Researcher: The target is a helix-turn-helix domain-containing protein from Enterococcus cecorum, possibly just one domain of it. The site spans helices and adjoining loops, and the binder is an antibody Fv.

Target sequence: MIIDTEKIEKLLADETISAYEIESKSGVNRTILTKLRRGEAYLDNMTLKNLKKLMEYIEREKNTSGINI

Starting heavy (HC) and light (LC) chains, each numbered sequentially: VH: QVQLVQSGAEVKKPGSSVKVSCKASGGTFRNMALSWVRQAPGQGLEWMGGIIIITGTTNYAQKFQGRVTITADESTSTAYMELSSLRSEDTAVYYCARWPLRGTSPSKLRLYGMKIWGQGTTVTVSS VL: QSALTQPASVSASPGQSITISCTGTSSDVGRGDRISWYQQHPGKAPKLLIFDVTLRASGVSHRFSGSKSGNTASLTISGLQAEDEADYYCSSTSSSYITVFGTGTKVTVL

Structure prediction before any mutation:
């Protein structure tokens, strides 16, 4: 699996997608997502496991919901 | 919720300086990037410069280089813009605005548009 | 750095769609600089509508959409409403955080 931090950053920048929705569909804790969005944490601080979950979510959604990544 | 409250209106004589303040409340000031944008009467928006608080990095539009100084005081959560050698053409409303600031690491940050704006400060330069 | 070029004014009737262009150069808009769009009603501070070319800010109607082709970014307002009558500005932000606004477009709802 390839981790594309640009796609993850674009997902986090999209204010129309709540941290709650990302959590419910990816399994990544919304507290971590909120900290990332506030600049209180960085992608370099995330576990590989959580980065993979975000990538899987992004791939799953690009064909069904119109995530613009 | 982040708010930006600016200092009050000012009337200045040509050749003097003005220093406008922008106090942030809500959020963590150190994690902010702030810009100063002005708008002369009946004119468009003009970016003057900005500061990234956590790194202390400032950048200025070439037009204002040498006349503008942007600083920040973390103890009061306040940014300042000082414009020197004022002319009548500097008569404008001066806004501070906040960028969401995030990224991969402190050395790889992205700016995602100026989302939060102060109320504006009118500066009038007249004899 | 020159301001990005926008038409001075655009007008249309309620319910119609309009598109506002924002033309720069290959070194800013064309290079994929971060492009944003702002709405400003008279006497008010600007309001962020679109950032990163296509992303809507929170609370902004889906009637607003952004796109880019070559050296030109575009804002489209579909289903034009009376409250859309305002001034609109694009902006380009470089990797060194230098920002340039467009010349501005006055939208009139007929």
């Amino acid at each position: 699996m390839i981790i594309d931090t640009e796609k993850i950053e674009k997902l986090l920048a999209d204010e129309t997608i709540s941290a709650y929705e990302i959590e419910s569909k990816s399994g990544v804790n919304r507290t971590i997502l909120t900290k990332l969005r506030r600049g209180e944490a960085y992608l370099d601080n995330m576990t590989l496991k959580n980065l993979k979950k975000l990538m899987e979510y992004i791939e799953r959604e690009k064909n069904t919901s119109g995530i613009n990544i | 919720q982040v708010q930006l409250v600016q200092s009050g209106a000012e009337v200045k004589k040509p050749g003097s300086s003005v220093k406008v303040s922008c106090k942030a409340s809500g959020g963590t000031f150190r994690n902010m990037a702030l810009s100063w944008v002005r708008q002369a009467p009946g004119q468009g928006l003009e970016w003057m410069g900005g500061i990234i608080i956590i790194t202390g990095t400032t950048n200025y539009a070439q037009k204002f280089q040498g006349r503008v100084t942007i600083t920040a005081d973390e103890s009061t959560s306040t940014a300042y813009m000082e414009l020197s050698s004022l002319r009548s053409e500097d008569t404008a409303v001066y806004y501070c605005a906040r960028w969401p600031l995030r990224g991969t690491s402190p050395s790889k940050l992205r700016l995602y548009g100026m989302k939060i704006w102060g109320q504006g400060t009118t500066v009038t330069v007249s004899s | 750095q020159s301001a990005l070029t926008q038409p001075a004014s655009v007008s249309a009737s309620p319910g119609q769609s309009i598109t506002i262009s924002c033309t720069g150069t290959s070194s800013d808009v064309g290079r994929g600089d971060r492009i944003s769009w702002y709405q400003q009603h008279p006497g008010k501070a600007p309001k962020l509508l679109i950032f990163d070319v296509t992303l809507r800010a929170s609370g902004v109607s889906h009637r607003f959409s952004g796109s880019k082709s070559g050296n030109t970014a575009s804002l489209t307002i579909s289903g034009l409403q009376a409250e859309d009558e305002a001034d609109y500005y694009c902006s380009s932000t470089s990797s060194s955080y230098i920002t340039v606004f467009g010349t501005g477009t006055k939208v009139t709802v007929l």

Modeller: All structures and binding changes here are a model's predictions, not observations. The starting design has no reliable placement on the target.

Researcher: True or false: HC P106D + LC L55A is predicted to boost affinity.

Modeller: False; predicted affinity falls. CDR-H3 trades a rigid proline for an acid, and CDR-L2 loses hydrophobic bulk. Neither design docks convincingly, so contacts cannot explain it.

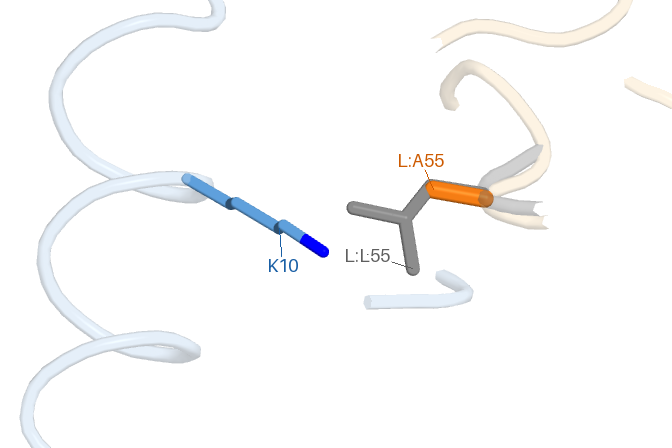
LC L55A near target Lys10, with the old binder overlaid on the new pose: old side chain gray, new orange, target residues blue. Each close-up shows one of several predicted models, with close polar atoms joined by dashes; the text follows the consensus of the predictions, so the two can differ.

Researcher: Is HC R102K predicted to be the better binder?

Modeller: No, predicted worse. This CDR-H3 swap keeps the positive charge, and the placement stays uncertain.

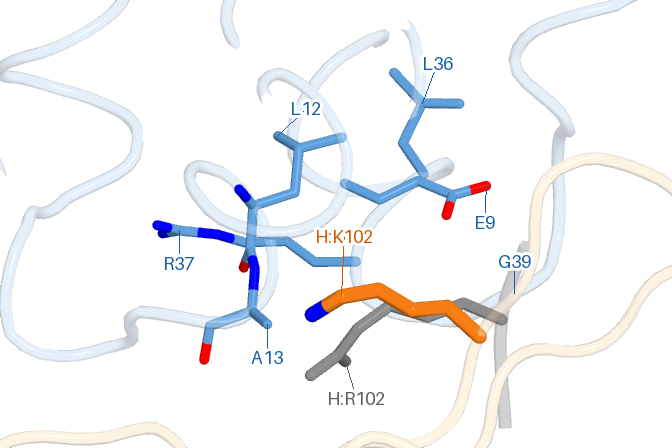
HC R102K with target residues including Glu9, Leu12 and Ala13.

Researcher: Summarise the predicted consequence of HC P106W.

Modeller: Reduced binding is expected. Tryptophan adds bulk and removes proline's backbone constraint, but there is no dependable pose to interpret.

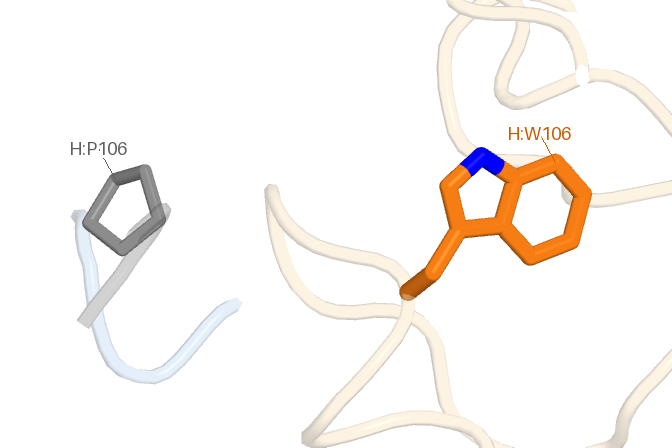
HC P106W, with the old binder overlaid on the new pose and no target residue close enough to draw.

Researcher: Is LC F51Y tolerated without loss of predicted affinity?

Modeller: Yes, predicted affinity is about unchanged. This framework position keeps its aromatic ring and gains a hydroxyl. Docking remains unresolved, and the starting design stays.

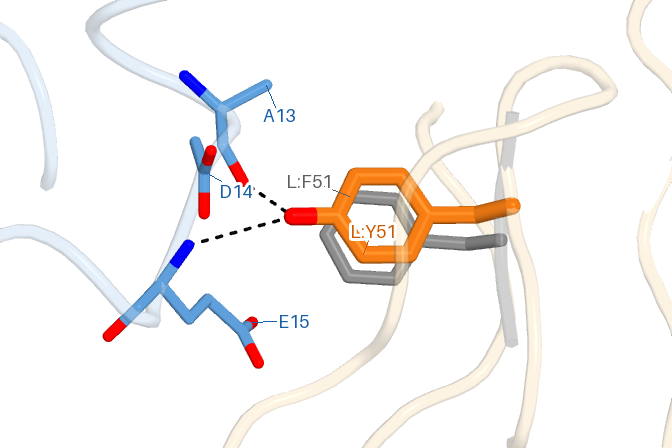
LC F51Y with target Ala13, Asp14 and Glu15.

Researcher: True or false: HC N31D + T104S should raise affinity.

Modeller: False; computed affinity drops. CDR-H1 gains a negative charge and CDR-H3 loses a methyl group. Without a credible pose, the cause is unclear.

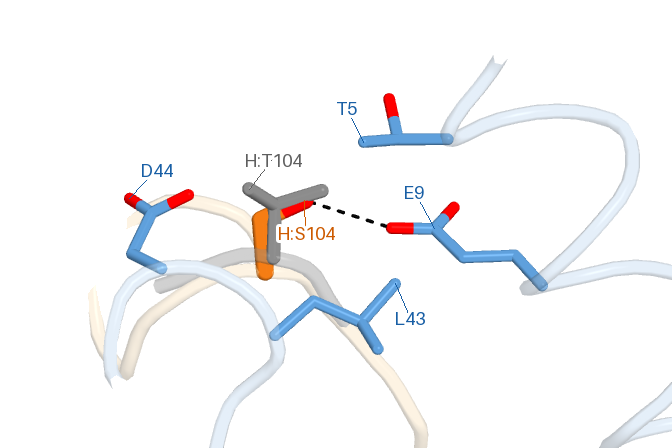
HC T104S with target Thr5, Glu9, Leu43 and Asp44.

Researcher: Does the model favor HC R102I + LC A57N?

Modeller: Yes, it is predicted to bind better, and a confident pose emerges. HC Ile102 rests against target Glu9, Leu12 and Ala13, while LC Asn57 in CDR-L2 grazes target Thr16. A branched hydrocarbon plausibly suits that helical surface better than a long, charged arginine, though the swaps cannot be credited separately. Both carry forward into the best design so far.

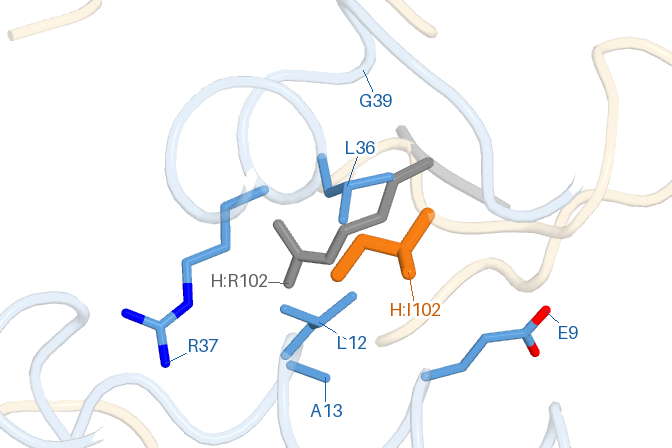
HC R102I with target residues including Glu9, Leu12 and Ala13.

Researcher: What is the expected effect of HC P106G + Y112K?

Modeller: Weaker predicted binding. In CDR-H3, Pro106 lay against target Tyr42, and Tyr112 against target Lys10 and Ala13. The mutant has no reliable pose. Glycine may loosen the loop, and lysine may be repelled by Lys10, but either swap could be responsible.

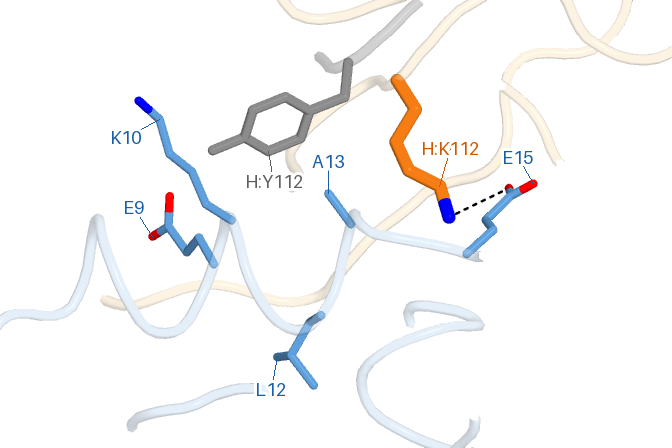
HC Y112K with target residues including Lys10 and Ala13.

Researcher: Does predicted affinity survive HC L101D?

Modeller: No, the predicted loss is large. HC Leu101 in CDR-H3 only brushed target Leu36 and Gly39, yet with aspartate the pose becomes uncertain. Such light contact hardly explains the drop; perhaps a charge is costly in that nonpolar spot, or leucine supports the loop.

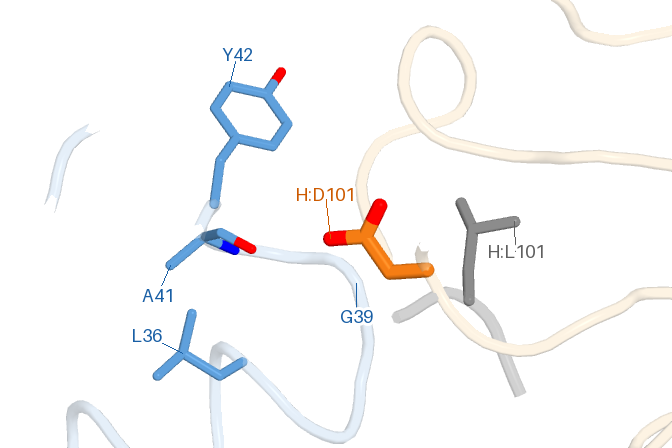
HC L101D with target Leu36, Gly39, Ala41 and Tyr42.

Researcher: True or false: HC G103P + LC S94N would improve modelled affinity.

Modeller: False; modelled affinity falls sharply, and the docking is no longer trustworthy. HC Gly103 in CDR-H3 made a backbone-to-backbone hydrogen bond with target Leu43, while LC Ser94 in CDR-L3 had no lasting contact. Proline lacks an amide hydrogen and restricts the backbone, so it is the likelier cause, though it is not tested alone.

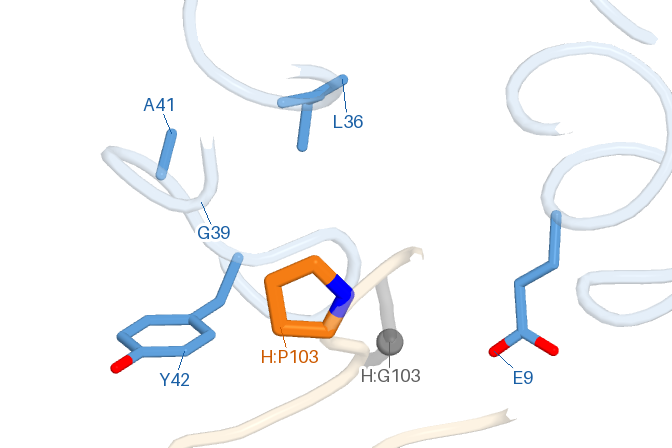
HC G103P with target residues including Glu9, Ala41 and Tyr42.

Researcher: Is HC N31G + LC N57V predicted to bind better?

Modeller: No, predicted comparable. HC Asn31 sat against target Gly39 and Glu40, whereas glycine just skims Arg37 and Arg38. LC Val57 loses the faint touch on target Thr16. The salt bridge to target Glu15 passes from HC Lys115 to HC Arg98, HC Pro100 replaces LC Phe51 against target Ala13, and HC Thr28 meets target Arg38. These exchanges may cancel out, and neither swap is kept.

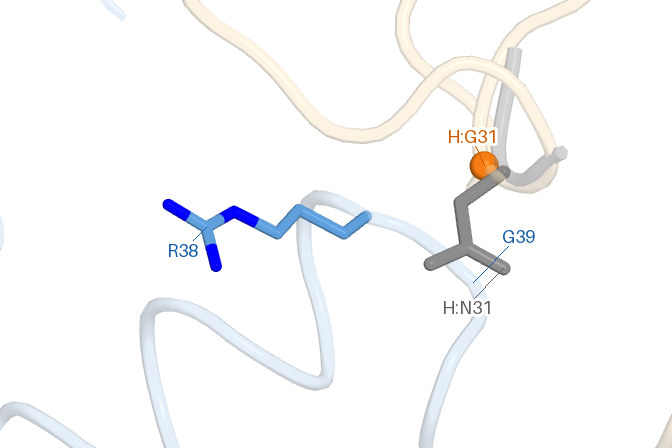
HC N31G near target Arg38 and Gly39, with the old binder overlaid on the new pose.

Researcher: Summarise what HC P100Q is predicted to do.

Modeller: Greatly enhanced binding is predicted. Pro100 in CDR-H3 had no persistent contact, while glutamine lightly touches target Leu12, Ala13, Glu15 and Arg37. HC Thr104 also gains a hydrogen bond to target Glu9 and a backbone pairing with Leu43. Removing proline may let the loop settle more closely. This becomes the best design so far.

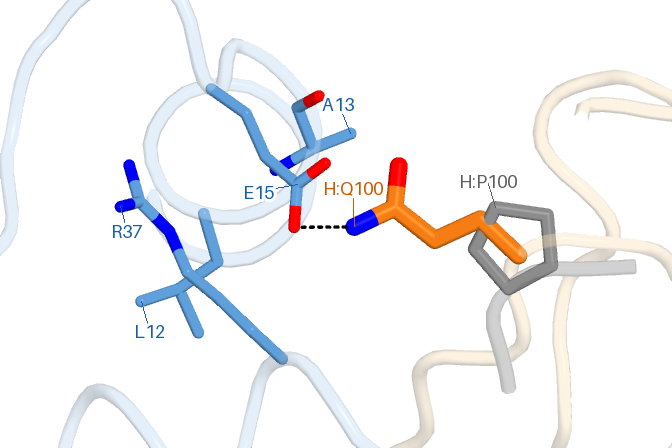
HC P100Q with target Leu12, Ala13, Glu15 and Arg37.

Researcher: Does the model tolerate LC F51N?

Modeller: No, predicted affinity declines. LC Phe51 pressed against target Ala13, which asparagine scarcely reaches, and HC Thr104 loses a backbone hydrogen bond to target Glu9. Since tyrosine was neutral earlier, an aromatic ring seems useful for covering the alanine.

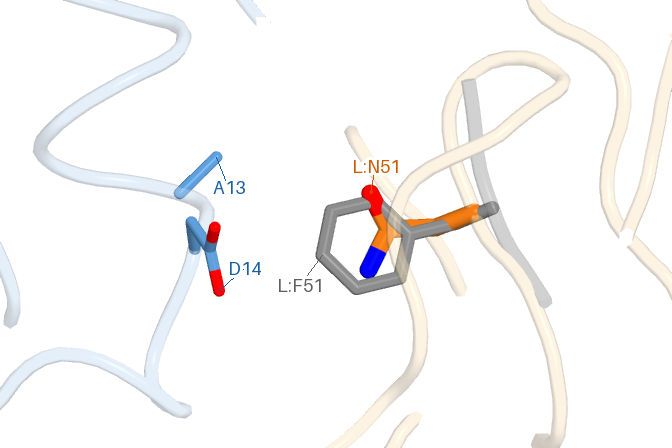
LC F51N with target Ala13 and Asp14.

Researcher: True or false: HC L109P is expected to strengthen binding.

Modeller: False; predicted binding weakens. Leu109 in CDR-H3 leaned on target Tyr42, and proline makes no stable contact. HC Asn31 leaves target Glu40, and HC Thr104 loses its backbone bond to Glu9. HC Gln100 and Gly103 gain hydrogen bonds to the backbone of target Ala13 and Leu36, respectively, and HC Ile102 reaches Arg37. Proline may be reshaping the loop unfavorably despite those gains.

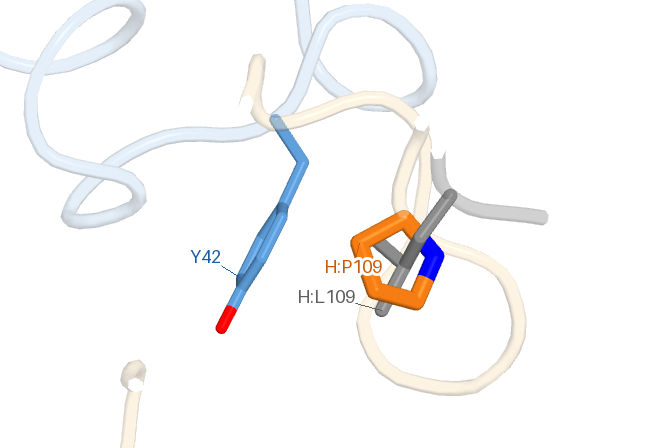
HC L109P with target Tyr42.

Researcher: Is HC G103A the better binder in the model?

Modeller: Yes, predicted better. Alanine keeps glycine's backbone bond to target Leu43 and adds packing against Tyr42. HC Gln100 now hydrogen-bonds to the backbone of target Ala13, and HC Ile102 shifts from Ala13 to Leu43. HC Leu109 leaves Tyr42 and HC Thr104 loses its backbone bond to Glu9, so neither contact looks essential. The methyl probably fills a gap and steadies the loop. This is now the best design so far.

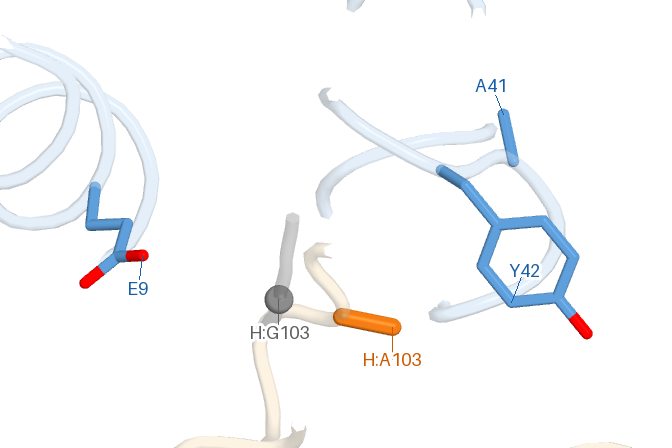
HC G103A with target Glu9, Ala41 and Tyr42.

Researcher: How is HC Y112S expected to affect binding?

Modeller: Predicted binding is much reduced. HC Tyr112 covered target Ala13, and with serine no convincing pose remains. The small polar side chain presumably cannot replace the ring, which also fits the loss in the mutant containing lysine here.

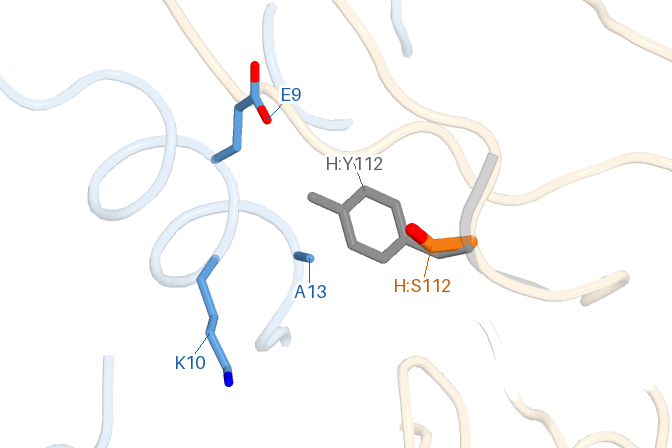
HC Y112S near target Glu9, Lys10 and Ala13, with the mutant overlaid on the earlier design's pose.

Researcher: Which design is best overall?

Modeller: The one carrying HC P100Q + R102I + G103A and LC A57N. It has a confident interface and is predicted to bind far better than the start.

Final sequences: VH: QVQLVQSGAEVKKPGSSVKVSCKASGGTFRNMALSWVRQAPGQGLEWMGGIIIITGTTNYAQKFQGRVTITADESTSTAYMELSSLRSEDTAVYYCARWQLIATSPSKLRLYGMKIWGQGTTVTVSS VL: QSALTQPASVSASPGQSITISCTGTSSDVGRGDRISWYQQHPGKAPKLLIFDVTLRNSGVSHRFSGSKSGNTASLTISGLQAEDEADYYCSSTSSSYITVFGTGTKVTVL

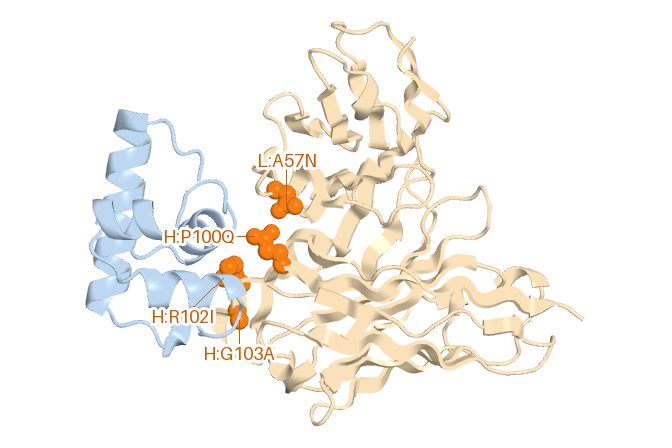
The final complex, target pale blue and binder pale orange, with side chains that differ from the start as orange spheres.

Researcher: What does this target want from a binder?

Modeller: The predictions favor an interface led by CDR-H3, with hydrophobic packing and backbone hydrogen bonds. HC Ile102 lies against target Glu9, Leu12 and Leu43. Small HC Ala103 pairs with the backbone of target Leu43, and HC Thr104 with that of Leu43 and Asp44, while also bonding to Glu9. HC Ala103 and Pro106 flank target Tyr42. Aromatic HC Tyr112 and LC Phe51 cover target Ala13, and LC Leu55 meets Lys10.

Polar side chains complete the site. HC Gln100, Arg98 and Asn31 bond to the backbone of target Ala13, Arg38 and Gly39, respectively. HC Thr28 bonds to target Glu40, and HC Lys115 forms a salt bridge with Glu15.

The predictions argue against small polar replacements for the aromatics, an acid at HC 101, replacing HC Pro106, and proline at HC 100, 109 and probably 103.